A binder for this site on an archease domain-containing protein from Methanomicrobiales faces a mixed chemical problem. A helix crowded with acidic side chains also exposes aromatic and aliphatic ones, while nearby strands offer backbone groups for hydrogen bonding. Covering such a surface means displacing water without leaving polar groups unpaired.

Target: MSIEELPHTADVRRRIRAESREELFSLAAKAMFAVLYPGKCDVWSEKTMTIDADDPEDLLWEFLSDLLYISEVESFVVCETVIRFTGSGLIATLRGEPFQREKHEGGREIKGVSLSGLSIQTTGDMMSCDIIFDI

Starting nanobody: EVQLVESGGGLVQAGGSLRLFCAASGFTFDKYDNAWLRQAPGKRREWVALIRRRGRIRYADSVKDRFTISRDNAKNTVSLQMNSLKPEDTAIYFCARFDKYEGQLWGQGTQVTVSS

Predicted structure:
């Protein structure tokens, strides 16, 4: 038996509650971008992404991970997402703007995205999921 | 034990090339998203290239057309071919993998230094 001190960097955990699957995914994306870019966001342009996955939790993770990758790799700040589900996947319109240092800096670096426990739950008319942003 | 080990870093003149390798033990790369990131002294870590478990590849604009990420499932390695290197490419390069439930795993990094 041992006790090991973990790094002081804390992960960010968010619980998303929504009335639809589209809203759940959109709010999850918004939660991530609020961590990355806490300041003002104005829509100047759009990007489209397409995701295919094997199951709903996989689809959510693929979606959020690709959003992180686009944000970091293409220096694009997403203000909002519009999601259309397809058979086993989705098409998302990402509405936002190119990264601008003086406008968008001050957020936290996200190293990766993961899901906690039972990732997507439905109770009555509400859906929820717990998302971990690794800082 | 699950781990990633980078290799192939070193000192190179501007305009030169290097190839980085990332070896995995305890898991197979083809079930994960894989990425190369880098961090220069005093700067934030930045994403360089990634390959999704389903094969889609993305590159940072600063390295596009100069760097190539590849995954060799038979050797269980991910590599980064870096051509036309510039002094601003000087950094510690990390390989990483990402999973829906297992989260992230990072290597220790390998130093790349590009002299002018």
């Amino acid at each position: 038996m041992s006790i090991e001190e973990l790094p002081h960097t804390a992960d960010v955990r968010r619980r998303i509650r929504a009335e639809s699957r589209e809203e759940l995914f959109s709010l999850a994306a918004k939660a991530m971008f609020a961590v990355l870019y806490p300041g003002k966001c104005d829509v100047w342009s759009e990007k489209t992404m397409t995701i295919d996955a094997d199951d709903p939790e996989d689809l959510l993770w693929e979606f959020l991970s690709d959003l992180l990758y686009i944000s970091e790799v293409e220096s694009f700040v997403v203000c909002e997402t519009v999601i259309r589900f397809t058979g086993s996947g989705l098409i998302a319109t990402l509405r936002g703007e190119p990264f601008q240092r003086e406008k968008h800096e001050g957020g936290r670096e996200i190293k990766g995205v993961s899901l906690s426990g039972l990732s997507i739950q439905t109770t009555g008319d509400m859906m929820s999921c717990d998302i971990i942003f690794d800082i | 034990e699950v781990q990633l080990v980078e290799s192939g870093g070193g000192l190179v003149q501007a305009g030169g090339s290097l190839r980085l390798f990332c070896a995995a033990s305890g898991f197979t790369f083809d079930k994960y998203d894989n990425a190369w990131l880098r961090q220069a002294p005093g700067k934030r870590r930045e994403w360089v290239a990634l390959i999704r478990r389903r094969g889609r590849i993305r590159y940072a604009d600063s390295v596009k057309d100069r760097f190539t990420i590849s995954r060799d499932n038979a050797k269980n390695t991910v590599s980064l071919q870096m051509n036309s290197l510039k002094p601003e490419d000087t950094a510690i390069y990390f390989c990483a993998r990402f999973d829906k439930y297992e989260g992230q795993l990072w290597g220790q990094g390998t130093q790349v230094t590009v002299s002018s």

Every structure and outcome here is computed, and none has been measured. Numbering runs sequentially along each chain, with no antibody scheme. Each mutant is compared with the parent sequence, the best design so far.

The first mutant combines L50M, R54Y and Y101F. In the binder's CDR2, Leu50 rests against target Tyr69, and Arg54 pairs with target Asp54 and hydrogen-bonds to the Asp52 backbone. Tyr101 in CDR3 only grazes the target. The mutant ranks far lower, and no reliable complex emerges. Losing a positive charge beside acidic residues is a plausible cause, though the mutations cannot be separated.

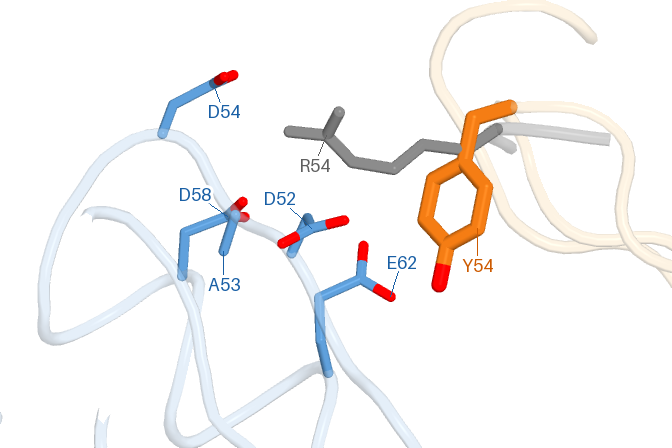
R54Y on the parent's pose near target Asp52 and Asp54, with the old side chain gray, the new one orange and target residues blue. Throughout, dashed lines are the polar contacts of just the one model drawn; the text counts only contacts that most of the models share.

Next come D30S, R54K and Q104T. Binder Asp30 has no lasting contact, Arg54 holds target Asp54, and Gln104 lies against target Lys111 and Asp134. This mutant is predicted to bind worse. Thr104 hydrogen-bonds to target Asp134, but Lys54 hardly reaches the surface, and binder Arg52 and Asp33 lose bonds to target Glu62 and Tyr69, respectively. Those losses may outweigh the gain.

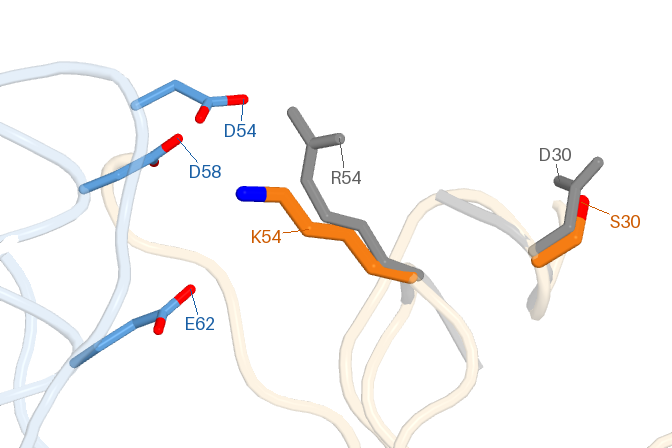
R54K and D30S, with the parent laid onto the mutant's pose and target Asp54, Asp58 and Glu62 drawn.

Of the residues changed by I57T, F98I and E102R, only binder Phe98 has a steady partner, target Gly112. The combination ranks lower. Ile98 leans on target Tyr69, Thr57 and Arg102 make no stable contact, and binder Asp33 leaves target Trp61. The contacts do not single out a cause.

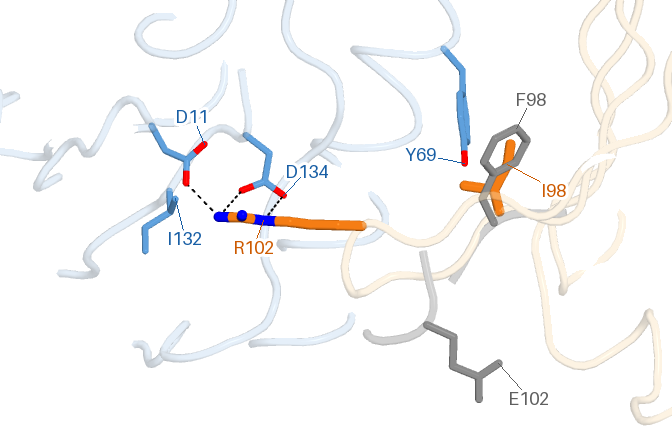
F98I and E102R, with the parent laid onto the mutant's pose and target Tyr69 and Asp134 drawn.

D33N alone neutralizes a CDR1 aspartate that touches target Trp61, hydrogen-bonds to target Tyr69 and sits near the like charge of target Glu62. Predicted binding is worse. Asn33 hydrogen-bonds to Glu62 but gives up Tyr69, and binder Arg56 loses its salt bridge to target Asp66. Relieving an apparent repulsion seems to be worth less than the arrangement it disturbs.

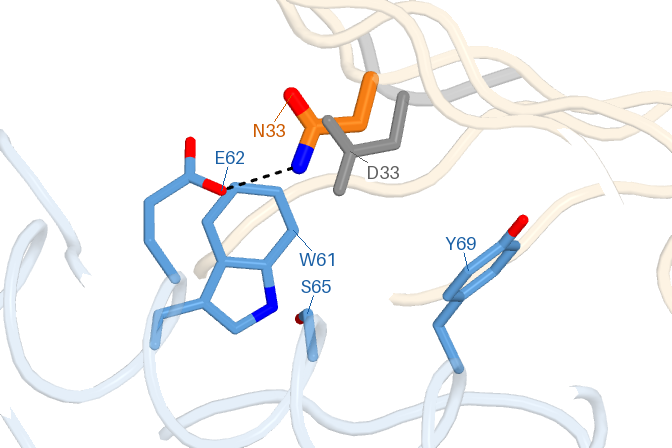
D33N among target Trp61, Glu62 and Tyr69.

Y101L replaces the binder tyrosine that skims target Glu57, Leu115, Gly117 and Ser119. The mutant ranks about level, and the parent sequence stays. Leu101 likewise just brushes Leu115 and Gly117, suggesting that the ring contributes little.

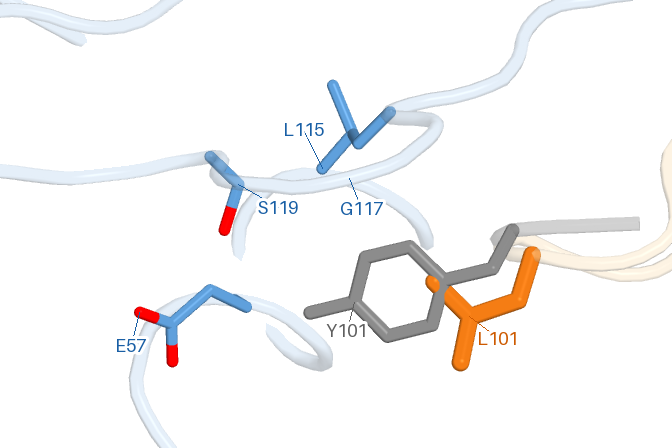
Y101L beside target Glu57, Leu115, Gly117 and Ser119.

R52L, R56G and Y101N alter that tyrosine and two CDR2 arginines. Arg52 forms salt bridges with target Glu62 and Asp66 and lies against Tyr69, while Arg56 engages target Asp66 and the Thr50 backbone. The mutant is predicted to bind far worse and cannot be placed with confidence. Stripping the acidic helix of these counter-charges is the likeliest explanation.

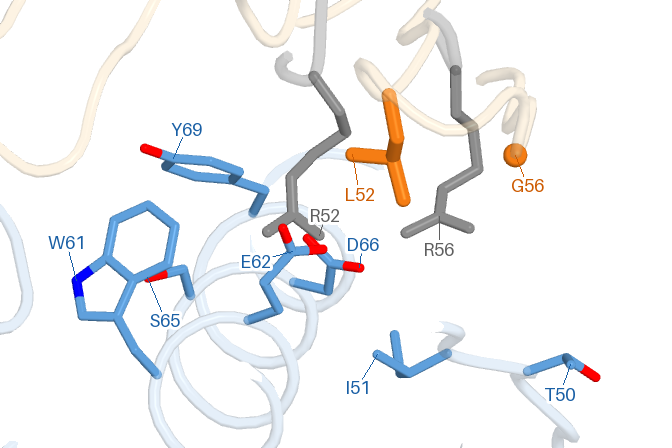
R52L and R56G with target Thr50, Glu62, Asp66 and Tyr69.

L50F, F98G and G103L redistribute bulk. Binder Leu50 contacts target Tyr69, Phe98 contacts target Gly112, and Gly103 just meets target Ser114 and Asp134. The ranking falls steeply, and the binding mode is uncertain. Larger residues may crowd the interface, or moving a glycine may reshape CDR3.

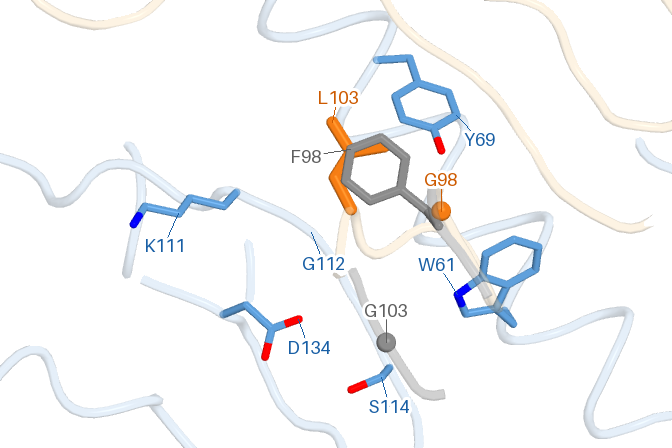
F98G and G103L on the parent's pose, near target Gly112, Ser114 and Asp134.

R52E reverses the charge of the binder residue bridging target Glu62 and Asp66. On its own it ranks far lower, with no dependable pose. A carboxylate here would probably be repelled by both acids, and the single mutation shows how much the prediction relies on this position.

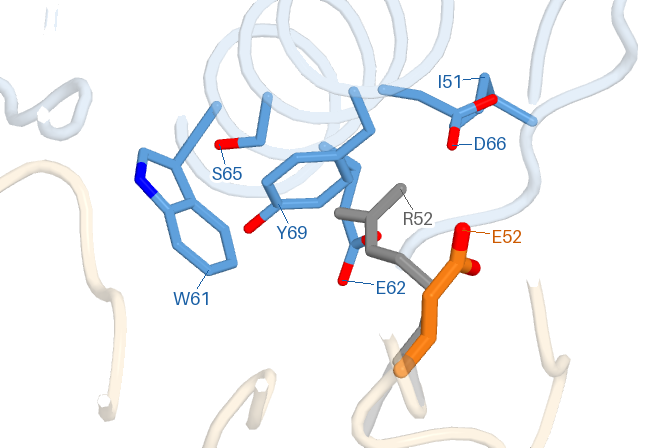
R52E on the parent's pose, facing target Glu62, Asp66 and Tyr69.

D33T returns to the binder aspartate beside target Trp61 and Tyr69. Binding is predicted to be far worse, and no trustworthy contacts can be read. Since both asparagine and the branched threonine fall short, the position may need aspartate's particular shape and its ability to accept a hydrogen bond from Tyr69.

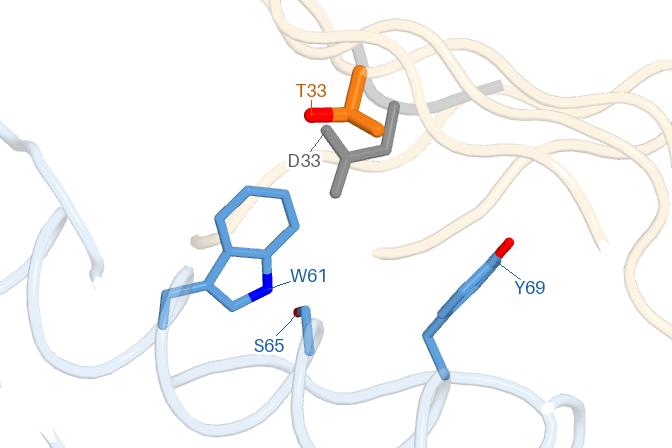
D33T with target Trp61, Ser65 and Tyr69.

Another mutant carries F29S, F98I and E102R. Binder Phe29 and Glu102 lack steady contacts, while Phe98 meets target Gly112. The rank is essentially unchanged, so the parent sequence is kept. Ile98 again finds target Tyr69, and the other two still have no regular partner. The earlier drop with F98I and E102R may therefore involve I57T, although Ser29 could be compensating here.

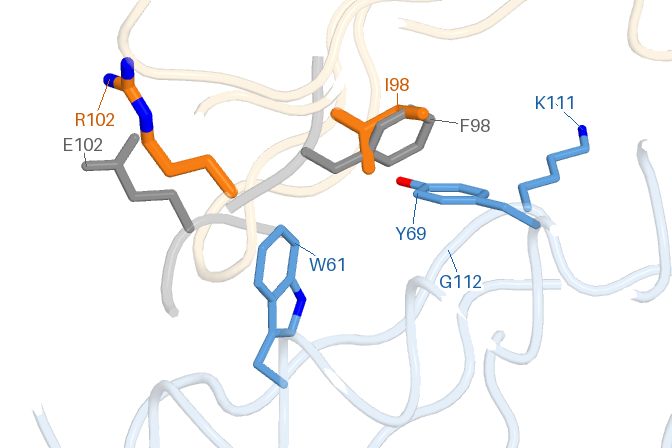
F98I and E102R with target Trp61, Tyr69, Lys111 and Gly112.

R53W, R54S and Y101F change the binder's peripheral tyrosine along with Arg53, which pairs with target Asp58 and Glu62, and Arg54, which pairs with target Asp54. This mutant ranks far below the parent sequence and yields no convincing complex. Neither tryptophan nor serine can form a salt bridge, which probably accounts for much of the decline.

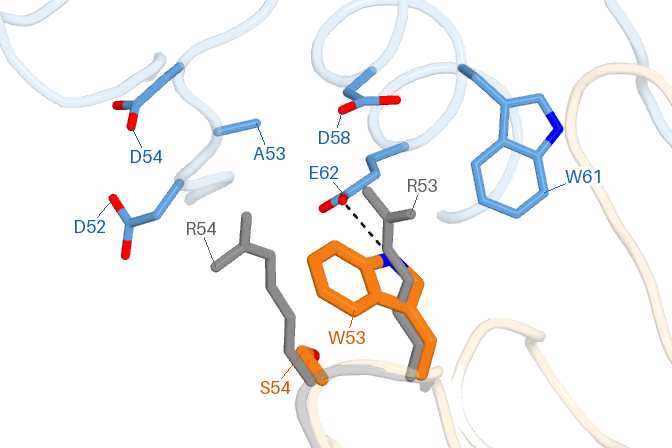
R53W and R54S near target Asp54, Asp58 and Glu62.

D33Y, R56F and F98L affect the binder's contacts with target Tyr69, Asp66 and Gly112, respectively. The result is far worse predicted binding, with the placement unresolved. Two charged hydrogen-bonding residues have become bulky rings, and either change could be responsible.

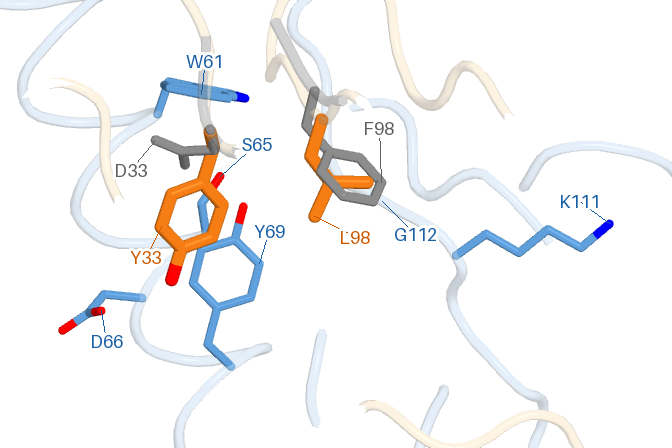
D33Y and F98L on the parent's pose, with target Trp61, Tyr69 and Gly112.

R56I, K100M and Y101F come together. Binder Arg56 pairs with target Asp66, and Tyr101 is marginal. Binder Lys100 lies along target Trp61, pairs with Asp58 and bonds backbone to backbone with Leu115. The mutant ranks far lower, without a credible pose. Methionine approximates lysine's length but lacks its charge, as isoleucine lacks arginine's, so lost salt bridges are again the suspects.

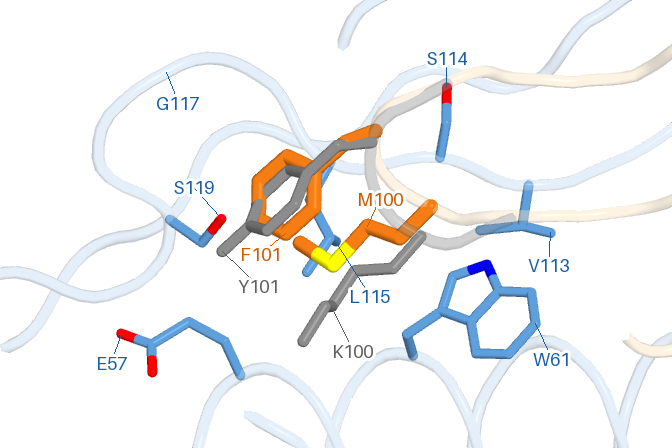
K100M and Y101F on the parent's pose, near target Glu57, Trp61 and Leu115.

R58Y replaces a CDR2 arginine that forms salt bridges with target Asp66 and Glu74 and touches Ile70. It ranks higher and becomes the parent sequence. Tyr58 hydrogen-bonds to target Asp66 and settles against Tyr69, Ile70, Val73 and Glu74, although binder Phe98 and Gln104 lose some packing. This end of the helix is more hydrophobic, so a ring with a polar tip plausibly suits it better than a charge.

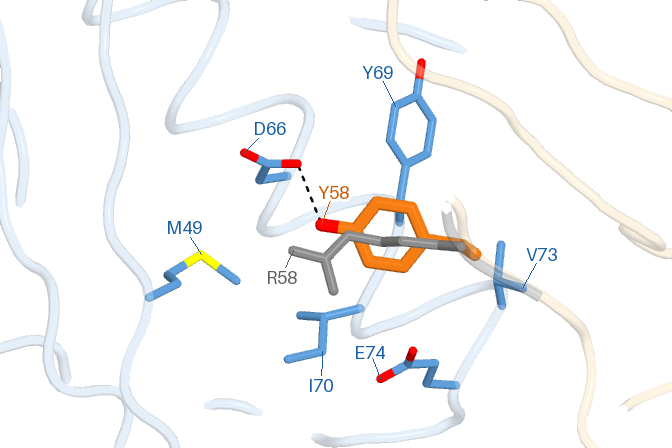
R58Y among target Asp66, Tyr69, Ile70, Val73 and Glu74.

R54K, F98N and Q104S are made with Tyr58 in place. In this parent sequence, Arg54 reaches target Asp54, Asp58, Glu62 and the Asp52 backbone, Phe98 rests on target Lys111, and Gln104 makes only glancing contact. The mutant is predicted to bind better, and all three mutations are kept. Lys54 retains the salt bridge to target Asp54. Asn98 hydrogen-bonds to target Tyr69 and the Lys111 backbone, Ser104 hydrogen-bonds to target Asp134, and binder Arg45 pairs with target Glu109. Small polar CDR3 residues may fit the strands better, but no mutation can be credited alone, and R54K also appears in a lower-ranking mutant.

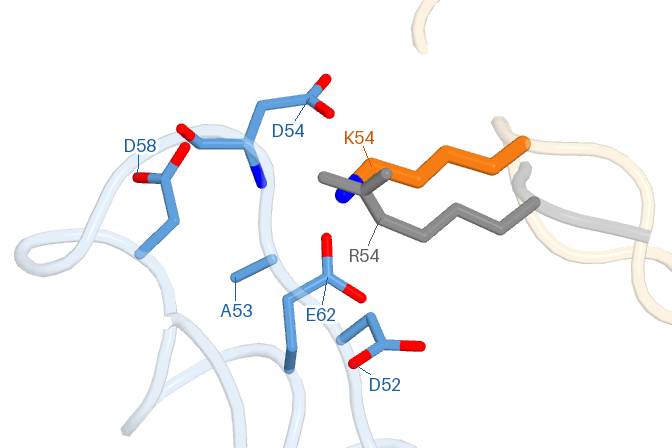
R54K near target Asp52, Asp54, Asp58 and Glu62.

The best design carries R54K, R58Y, F98N and Q104S, and ranks far higher than the starting nanobody.

Final sequence: EVQLVESGGGLVQAGGSLRLFCAASGFTFDKYDNAWLRQAPGKRREWVALIRRKGRIYYADSVKDRFTISRDNAKNTVSLQMNSLKPEDTAIYFCARNDKYEGSLWGQGTQVTVSS

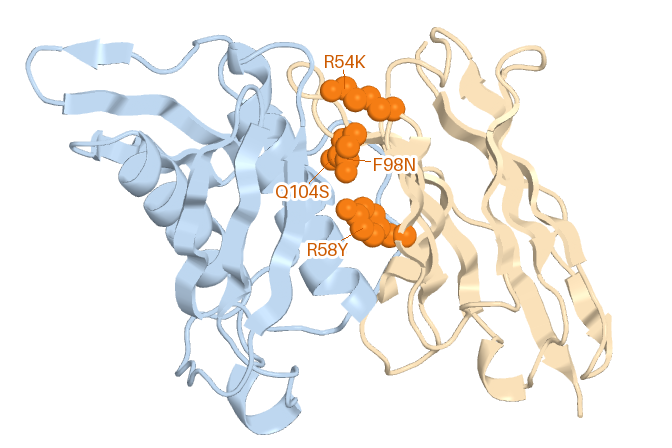
The whole final complex, with the target pale blue, the binder pale orange and side chains that differ from the start as orange spheres.

The predictions favor a binder that meets the target's acidic patch with positive side chains: Arg52, Arg53, Arg56, Lys100, and lysine or arginine at position 54. The evidence is most direct for Arg52, since the others change only in combinations. Around target Tyr69, the predictions favor binder Asp33 as a hydrogen-bond partner and Tyr58 over the helix's hydrophobic end, with Trp47 and Leu50 packing alongside. Toward target Lys111 and Asp134, the best design uses small polar residues at binder positions 98 and 104, while position 101 tolerates leucine. The changes to avoid are replacing binder Asp33, reversing the charge at position 52, and trading the positive residues over the acidic patch for neutral ones.